Edits to a minibinder against dTTP/UTP pyrophosphatase

The target is dTTP/UTP pyrophosphatase from Pelotomaculum thermopropionicum.

Target sequence: MKEIVLASSSPRRRDLLKQLGLTFRIMTAGVDETPPGGLTPAEMVEVLAGRKAAAVAGMLEDALVIGADTVVVLNGRVLGKPADREEAAGMLRQLQGTDHTVYTGVAVMDAASKKMQVAHEKTRVFFKSLDEHEIRRYVATGEPMGKAGAYAVQGRAAAFIKGLEGCYTNVVGLPLARLADMLKKFGYNVL

Starting binder sequence: NEDEEEKAAENEREFKRLMRILERLILGAPGAGNLTEGYDIFVLLVLAYQNGKDKKLFRKLIKMVEKHLKRNGVDLKDVKKFIKELTDLIESM

Modelled complex:
């Protein structure tokens, strides 16, 4: 069976792939993650996932390379990773008491044949109302840093997420159900 | 519908062949080409092909490929050949 390479340094994506029982290694190419202009969120994450996969695949002779990219969208605006704790609190003030959409793009590329499949998943996430004290305590955990939208659904933020409409692992950072379907197109059966 | 399956399989083989050529042209460009743009165009072509749709979108992407390869110093003979082959595939689908 072909070697699996995850083109992401995200610990969350690593853990998700381990959850599927896959054996894999991690390799990144240091590509620019700035999306081209004029894309919808779905297109943005698909293009970025594919860019990461293609860059790593270009360094390999034979592997299945998985690329991914995640954005949080509130009221038509992309919420990135907070630069500091004050920005994290600001993002959470916007997210509390309402819903937003998480998009994750996934690309699978066979480095030898150059076959690529690209897709995205989207999921609505519903936050509880949070007061300023709750937001500040969450930010103080440090969990928001490095996370689009300043939260991690699989972490302490689970305490203030009322529910979701879609795929949980998509919100974590890698939609495993969709990835499993995509891997089948390359002759790789997870289950 | 075996004839449709056989044509789809032939189209996919030809698309893969052309995408291998495109990657080589992008990576081998003498002008230290913009690899980010090249990868994005590669992905956009894959998306257009997967969705099996809108030849208008494909024709736009083909123009973007041609422009990218020319800007990055790919031999014009190679550009012309690749663009013709990609166009022929898209119009025949």
């Amino acid at each position: 069976m072909k070697e699996i390479v995850l083109a992401s340094s995200s610990p969350r994506r690593r853990d998700l792939l381990k959850q599927l029982g896959l054996t894999f290694r991690i390799m990144t190419a240091g590509v620019d993650e700035t999306p081209p202009g004029g894309l919808t969120p779905a297109e943005m994450v698909e293009v970025l996932a594919g860019r990461k996969a293609a860059a790593v695949a270009g360094m390999l002779e034979d592997a299945l390379v998985i690329g991914a990219d995640t954005v949080v969208v509130l009221n038509g605006r992309v919420l990135g990773k907070p630069a500091d704790r004050e920005e994290a609190a600001g993002m959470l003030r916007q997210l509390q008491g309402t819903d937003h959409t998480v998009y994750t793009g996934v690309a699978v590329m066979d480095a030898a044949s150059k076959k690529m499949q690209v897709a995205h998943e989207k999921t609505r996430v519903f936050f509880k109302s949070l007061d300023e004290h709750e937001i500040r305590r969450y930010v103080a955990t440090g969990e928001p840093m490095g996370k689009a939208g300043a939260y991690a659904v699989q972490g302490r933020a689970a305490a203030f997420i009322k529910g979701l409409e879609g795929c949980y692992t998509n919100v974590v950072g890698l939609p495993l159900a969709r990835l499993a379907d995509m891997l089948k197109k390359f002759g790789y059966n997870v289950l | 519908n075996e004839d449709e399956e056989e044509k789809a399989a032939e189209n996919e083989r030809e698309f893969k062949r052309l995408m291998r050529i495109l990657e080589r042209l992008i990576l081998g460009a003498p002008g230290a080409g913009n690899l980010t743009e090249g990868y994005d165009i590669f992905v956009l072509l894959v998306l257009a092909y997967q969705n099996g749709k809108d030849k208008k979108l494909f024709r736009k992407l083909i123009k973007m490929v041609e422009k990218h390869l020319k800007r990055n110093g790919v031999d014009l003979k190679d550009v012309k050949k690749f663009i013709k082959e990609l166009t022929d595939l898209i119009e025949s689908m």

All structures and binding effects described here come from computation rather than measurement.

Q: What does L47M do in the binder's second helix?

A: It is expected to enhance affinity. Leucine rests against target E46 and V118, whereas methionine lies along target E43, E46 and V47. Its longer, flexible side chain may fit that helical surface better. L47M is carried forward.

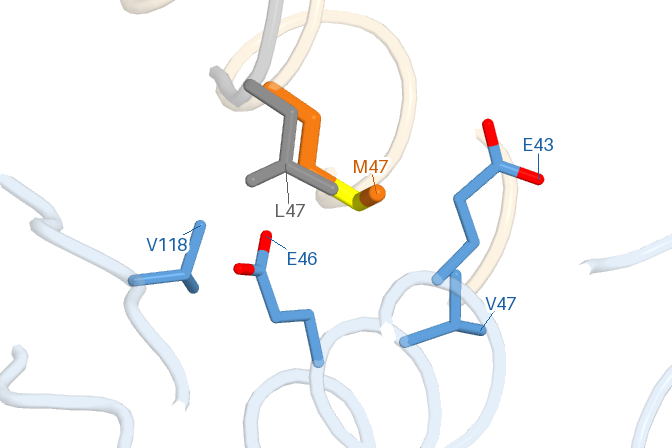
L47M beside target E43, E46, V47 and V118, with the old side chain gray, the new one orange and target residues blue. These views use one predicted model apiece and draw its polar contacts as dashes; the description keeps to bonds found in a majority of the models.

Q: How does L27G+Q50H compare with the best design so far?

A: It comes out far behind in the prediction. Binder L27 only grazes target G58, while binder Q50 touches target Q117 and hydrogen-bonds to the backbone of target V118. The mutant cannot be placed reliably, and neither edit can be blamed alone.

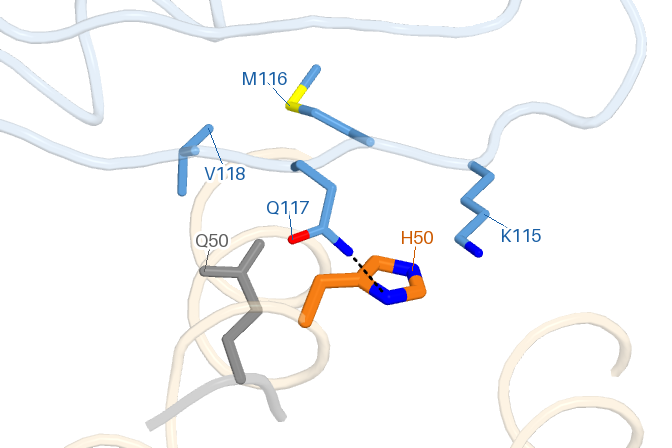
Q50H beside target K115, M116, Q117 and V118.

Q: What happens with Q50L?

A: This mutant is predicted to bind much more weakly, and its position on the target is uncertain. Leucine lacks glutamine's amide, which probably suits the polar backbone of the target strand at Q117 and V118.

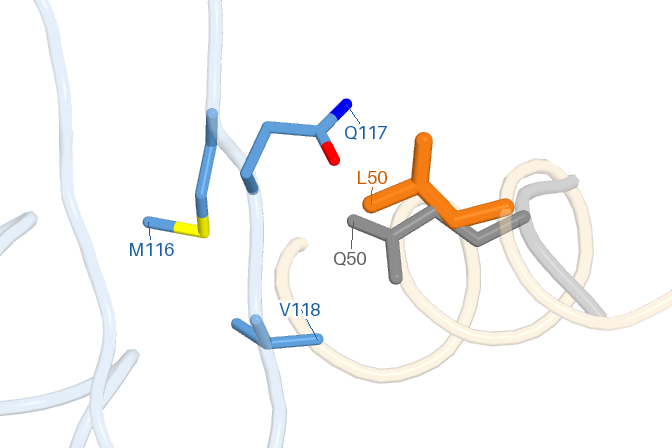
Q50L overlaid on the earlier design's pose, with target M116, Q117 and V118.

Q: How does T36K+L44Y fare in the second helix?

A: The pair is computed to be strongly unfavorable. Binder position 36 trades contact with target R51 for a salt bridge to target D32. Binder Y44 keeps leucine's contact with target V47, reaches target P36 and hydrogen-bonds to target R51. These contacts do not explain the loss.

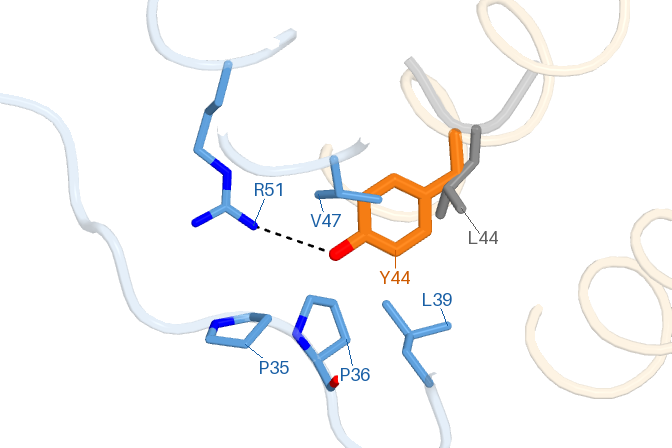
L44Y beside target P36, V47 and R51.

Q: What is the effect of F42M?

A: It is expected to reduce affinity sharply. Binder F42 sits against M109 and M116 on the target's strands, while methionine finds no lasting contact. The broad, rigid ring probably covers this hydrophobic patch in a way that a slender chain cannot.

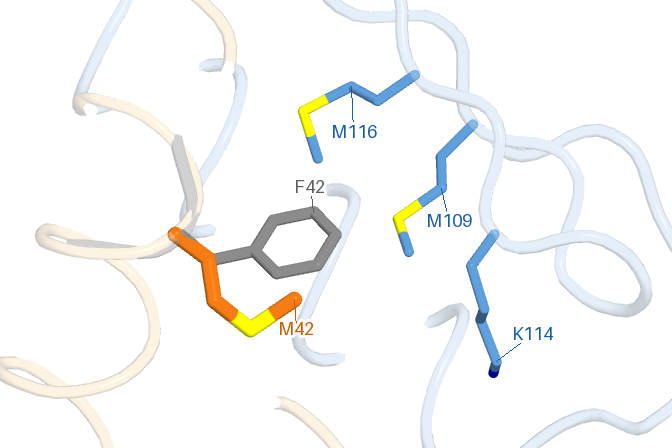
F42M beside target M109, K114 and M116.

Q: What about Q50I?

A: It falls far behind in the prediction, with no dependable bound arrangement. Like leucine, isoleucine offers only hydrocarbon where glutamine's amide meets the target backbone at V118, again suggesting a site that prefers polarity.

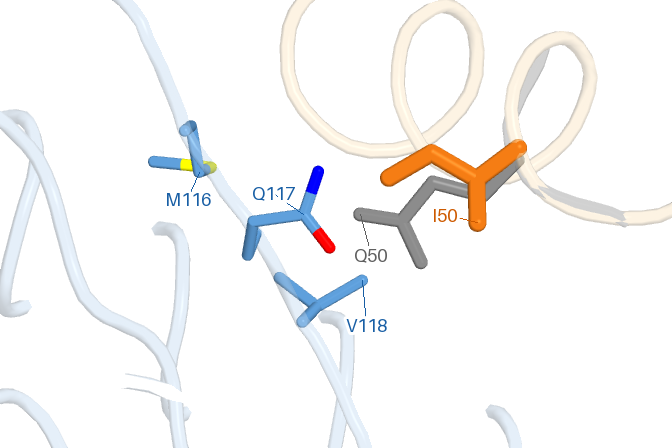
Q50I overlaid on the earlier design's pose, with target M116, Q117 and V118.

Q: What does V43A do in the second helix?

A: The mutant is predicted to bind far more weakly. Binder V43 nestles against target V47, G50 and M116, and with alanine the binder has no clear placement. Target G50 has no side chain, so it plausibly leaves a shallow hollow that alanine is too small to fill.

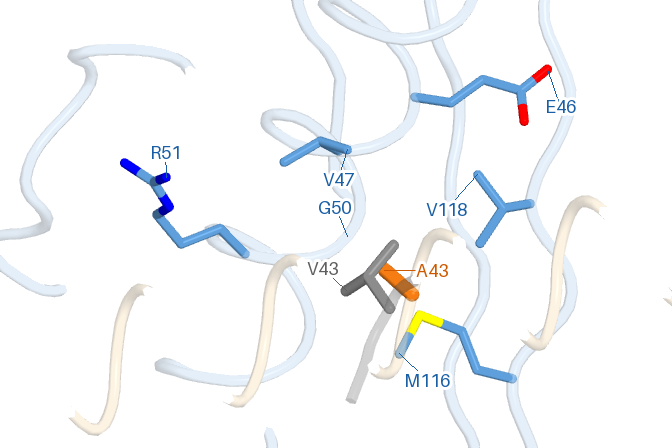
V43A beside target V47, G50 and M116.

Q: How does Q50E fare?

A: It is computed to be highly unfavorable. Glutamate hydrogen-bonds to target Q117 but loses the bond to the backbone of target V118. Although shaped like glutamine, it carries a negative charge that may be costly beside backbone carbonyls.

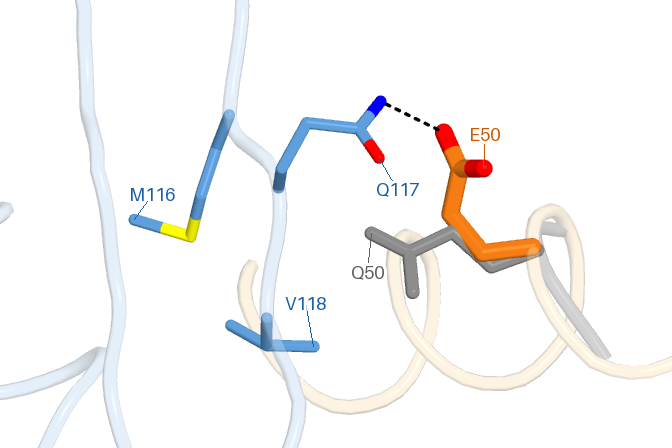
Q50E beside target M116, Q117 and V118.

Q: What happens with Y39V?

A: Predicted affinity is about the same, and the edit is not kept. Tyrosine covers target R51, A54 and A55, whereas valine meets target G50 and R51, and the binder shifts. Binder K16 and R20 lose their contacts with target residues S113 to K115. Meanwhile, binder E23 gains contact with target K115 and a hydrogen bond to the target M116 backbone, and binder L27 reaches target M109. Gains and losses may cancel.

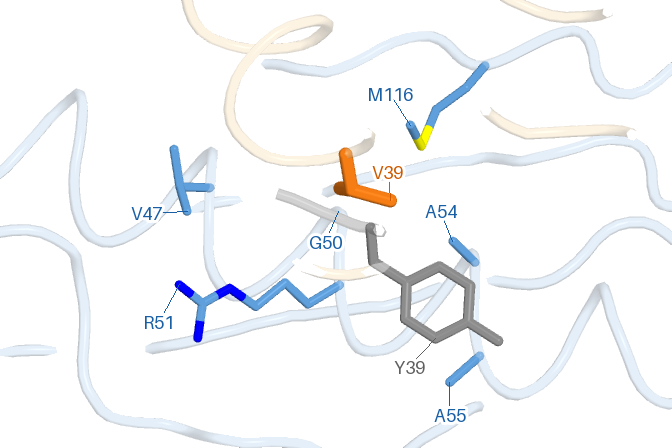
Y39V beside target G50, R51, A54 and A55.

Q: What is the effect of V43Q?

A: It is expected to reduce affinity greatly, and no reliable complex emerges. Glutamine is probably too long and polar for the spot that valine occupies among target V47, G50 and M116.

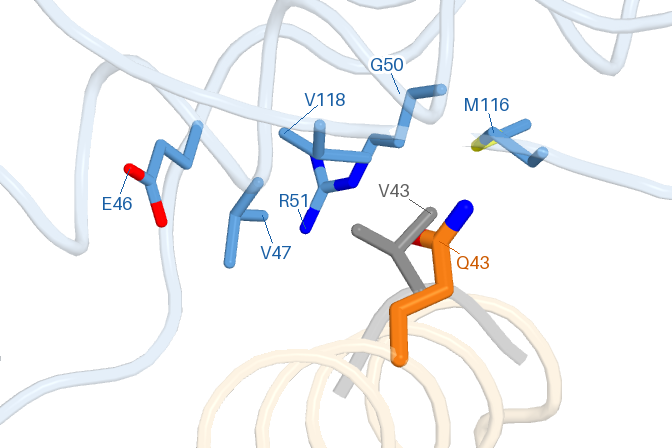
V43Q beside target V47, G50 and M116.

Q: What does E23Q do in the binder's first helix?

A: It comes out far behind in the prediction. Glutamine still touches target K114, but a hydrogen bond replaces glutamate's salt bridge. The charge attraction seems to be lost without adequate compensation, even though binder Q50 gains a hydrogen bond to the target M116 backbone.

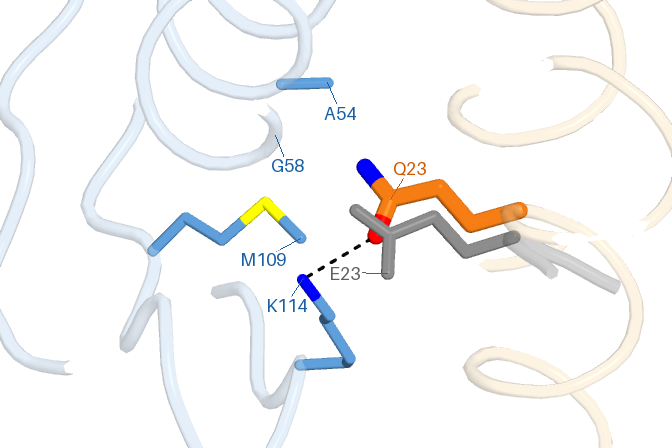
E23Q beside target A54, G58, M109 and K114.

Q: How does K16E fare in the same helix?

A: This mutant is predicted to bind more tightly. Both side chains lie against target K115, and no salt bridge appears. The likely benefit is the removal of a positive charge next to that lysine. K16E joins L47M in the best design so far.

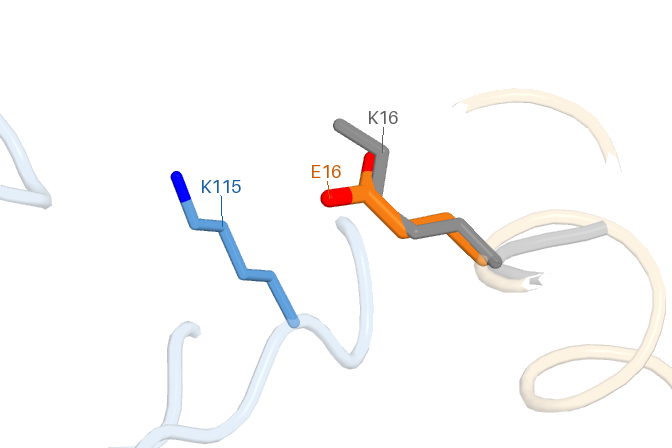
K16E beside target K115.

Q: What about Y39F?

A: It comes out roughly level in the prediction, so tyrosine stays. Phenylalanine covers the same target residues, R51, A54 and A55, suggesting that the tyrosine hydroxyl contributes little.

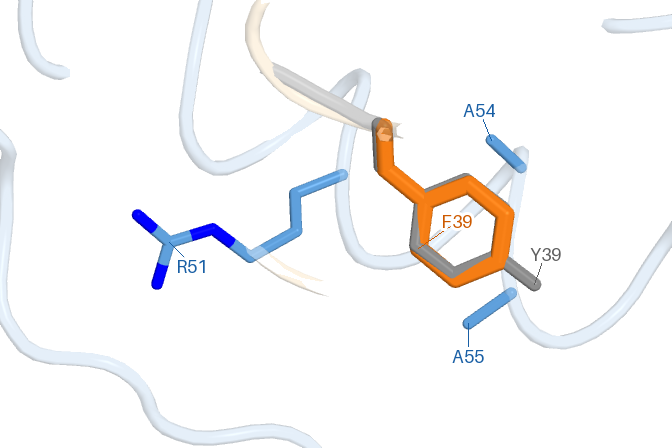
Y39F beside target R51, A54 and A55.

Q: What happens with E16D+E23F?

A: The pair is computed to be favorable. Binder D16 stays against target K115 and forms a salt bridge with it, and binder E12 gains one too. Binder F23 gives up the salt bridge to target K114 but still touches that residue, and it spreads onto target A54, G58 and M109. Burying this nonpolar surface may repay the lost charge pair, although this mutant cannot separate the two edits. Both are carried forward.

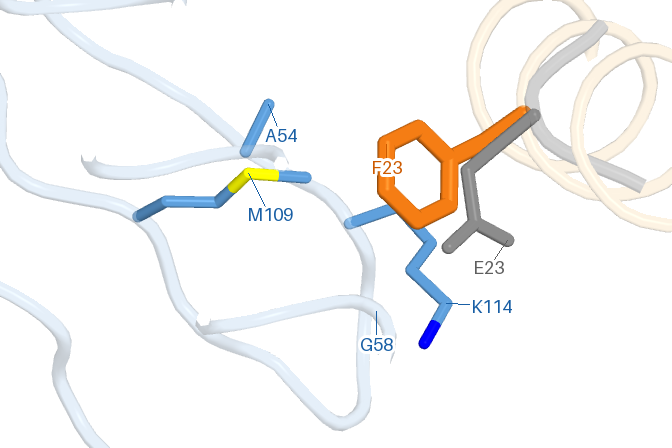
E23F beside target A54, G58, M109 and K114.

Q: What is the effect of D16G?

A: Expected affinity hardly changes, and aspartate stays. Glycine makes no stable contact with the target, and the salt bridges from binder D16 and E12 to target K115 both disappear. Those bridges therefore seem to add little, which points to F23 as the likelier source of the preceding gain.

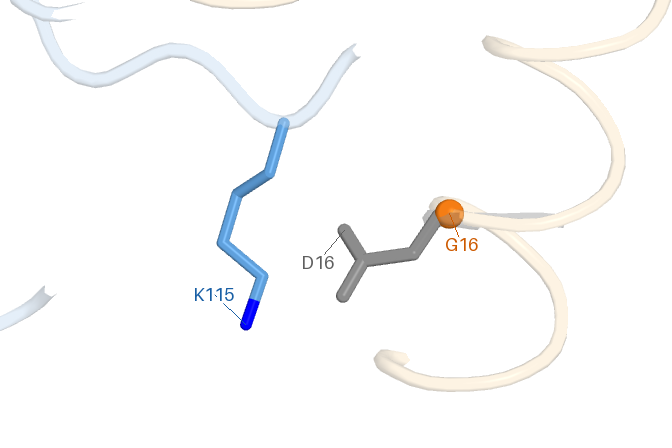
D16G beside target K115.

Q: How does T36Q+V43Y fare?

A: The mutant is predicted to bind much more weakly. Binder Q36 keeps contact with target R51 and adds target D32. Binder Y43 leaves target G50 and M116 for target E46, V47 and V118, hydrogen-bonding to E46. Binder Q50 gains a hydrogen bond to the target M116 backbone, but binder D40 and L44 lose target V47, and binder M47 loses target E43. The bulky ring may disturb the fit of the helix, though neither edit is tested alone.

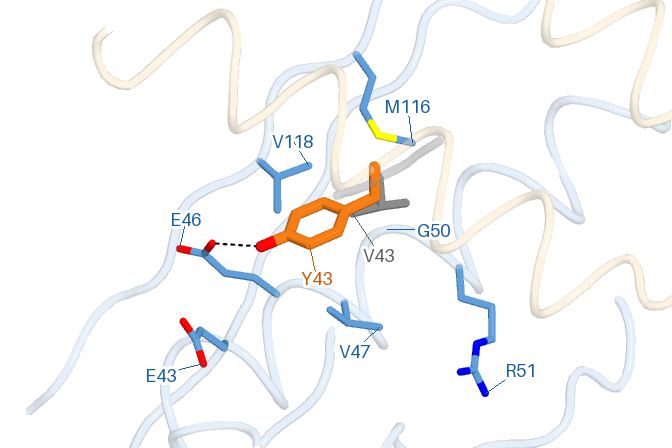
V43Y beside target E46, V47, G50, M116 and V118.

Q: What does Q50N do?

A: It is computed to be about neutral, and glutamine stays. The shorter asparagine only brushes target Q117 and lacks the hydrogen bond to the target V118 backbone. That bond alone therefore cannot explain this position's sensitivity. An uncharged amide seems to be what matters, though the contacts do not show why.

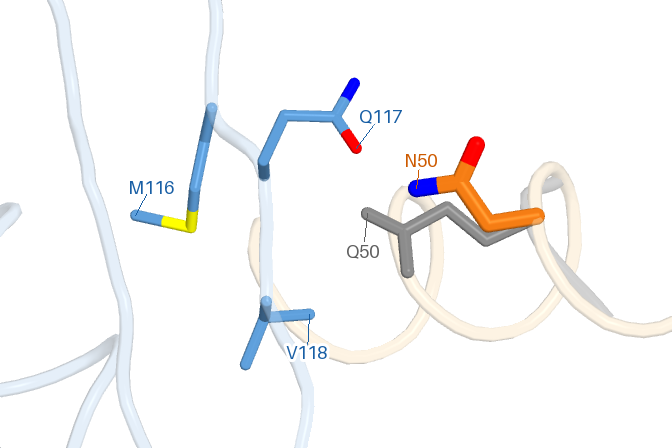
Q50N beside target M116, Q117 and V118.

The best design overall carries K16D+E23F+L47M. It comes out far ahead of the starting binder in the prediction, and its interface is modelled with confidence.

Final binder sequence: NEDEEEKAAENEREFDRLMRILFRLILGAPGAGNLTEGYDIFVLLVMAYQNGKDKKLFRKLIKMVEKHLKRNGVDLKDVKKFIKELTDLIESM

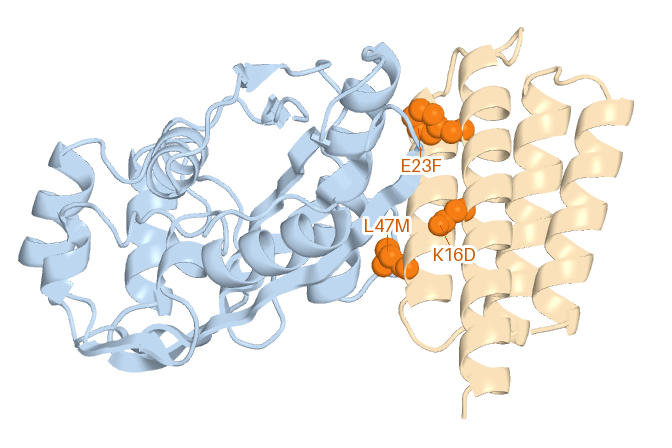
The whole final complex, with the target pale blue, the binder pale orange and the side chains that differ from the start as orange spheres.

Against this target, the predictions favor a second binder helix with closely fitted hydrophobic side chains: an aromatic F42 on target M109 and M116, a compact V43 over target G50 and M116, and a flexible M47 along target E43, E46 and V47. Binder position 50 does best with a neutral amide, glutamine or asparagine, beside target Q117. Binder position 39 is more tolerant, accepting tyrosine, phenylalanine or, with a shift in pose, valine.

On the first helix, the predictions favor phenylalanine at position 23, covering target A54, G58, M109 and K114, together with an acidic residue or glycine at position 16. They argue against lysine at 16, glutamine at 23, methionine at 42, alanine or glutamine at 43, and aliphatic or acidic side chains at 50. The pairs L27G+Q50H, T36K+L44Y and T36Q+V43Y are also disfavored, though the part each edit plays is unresolved.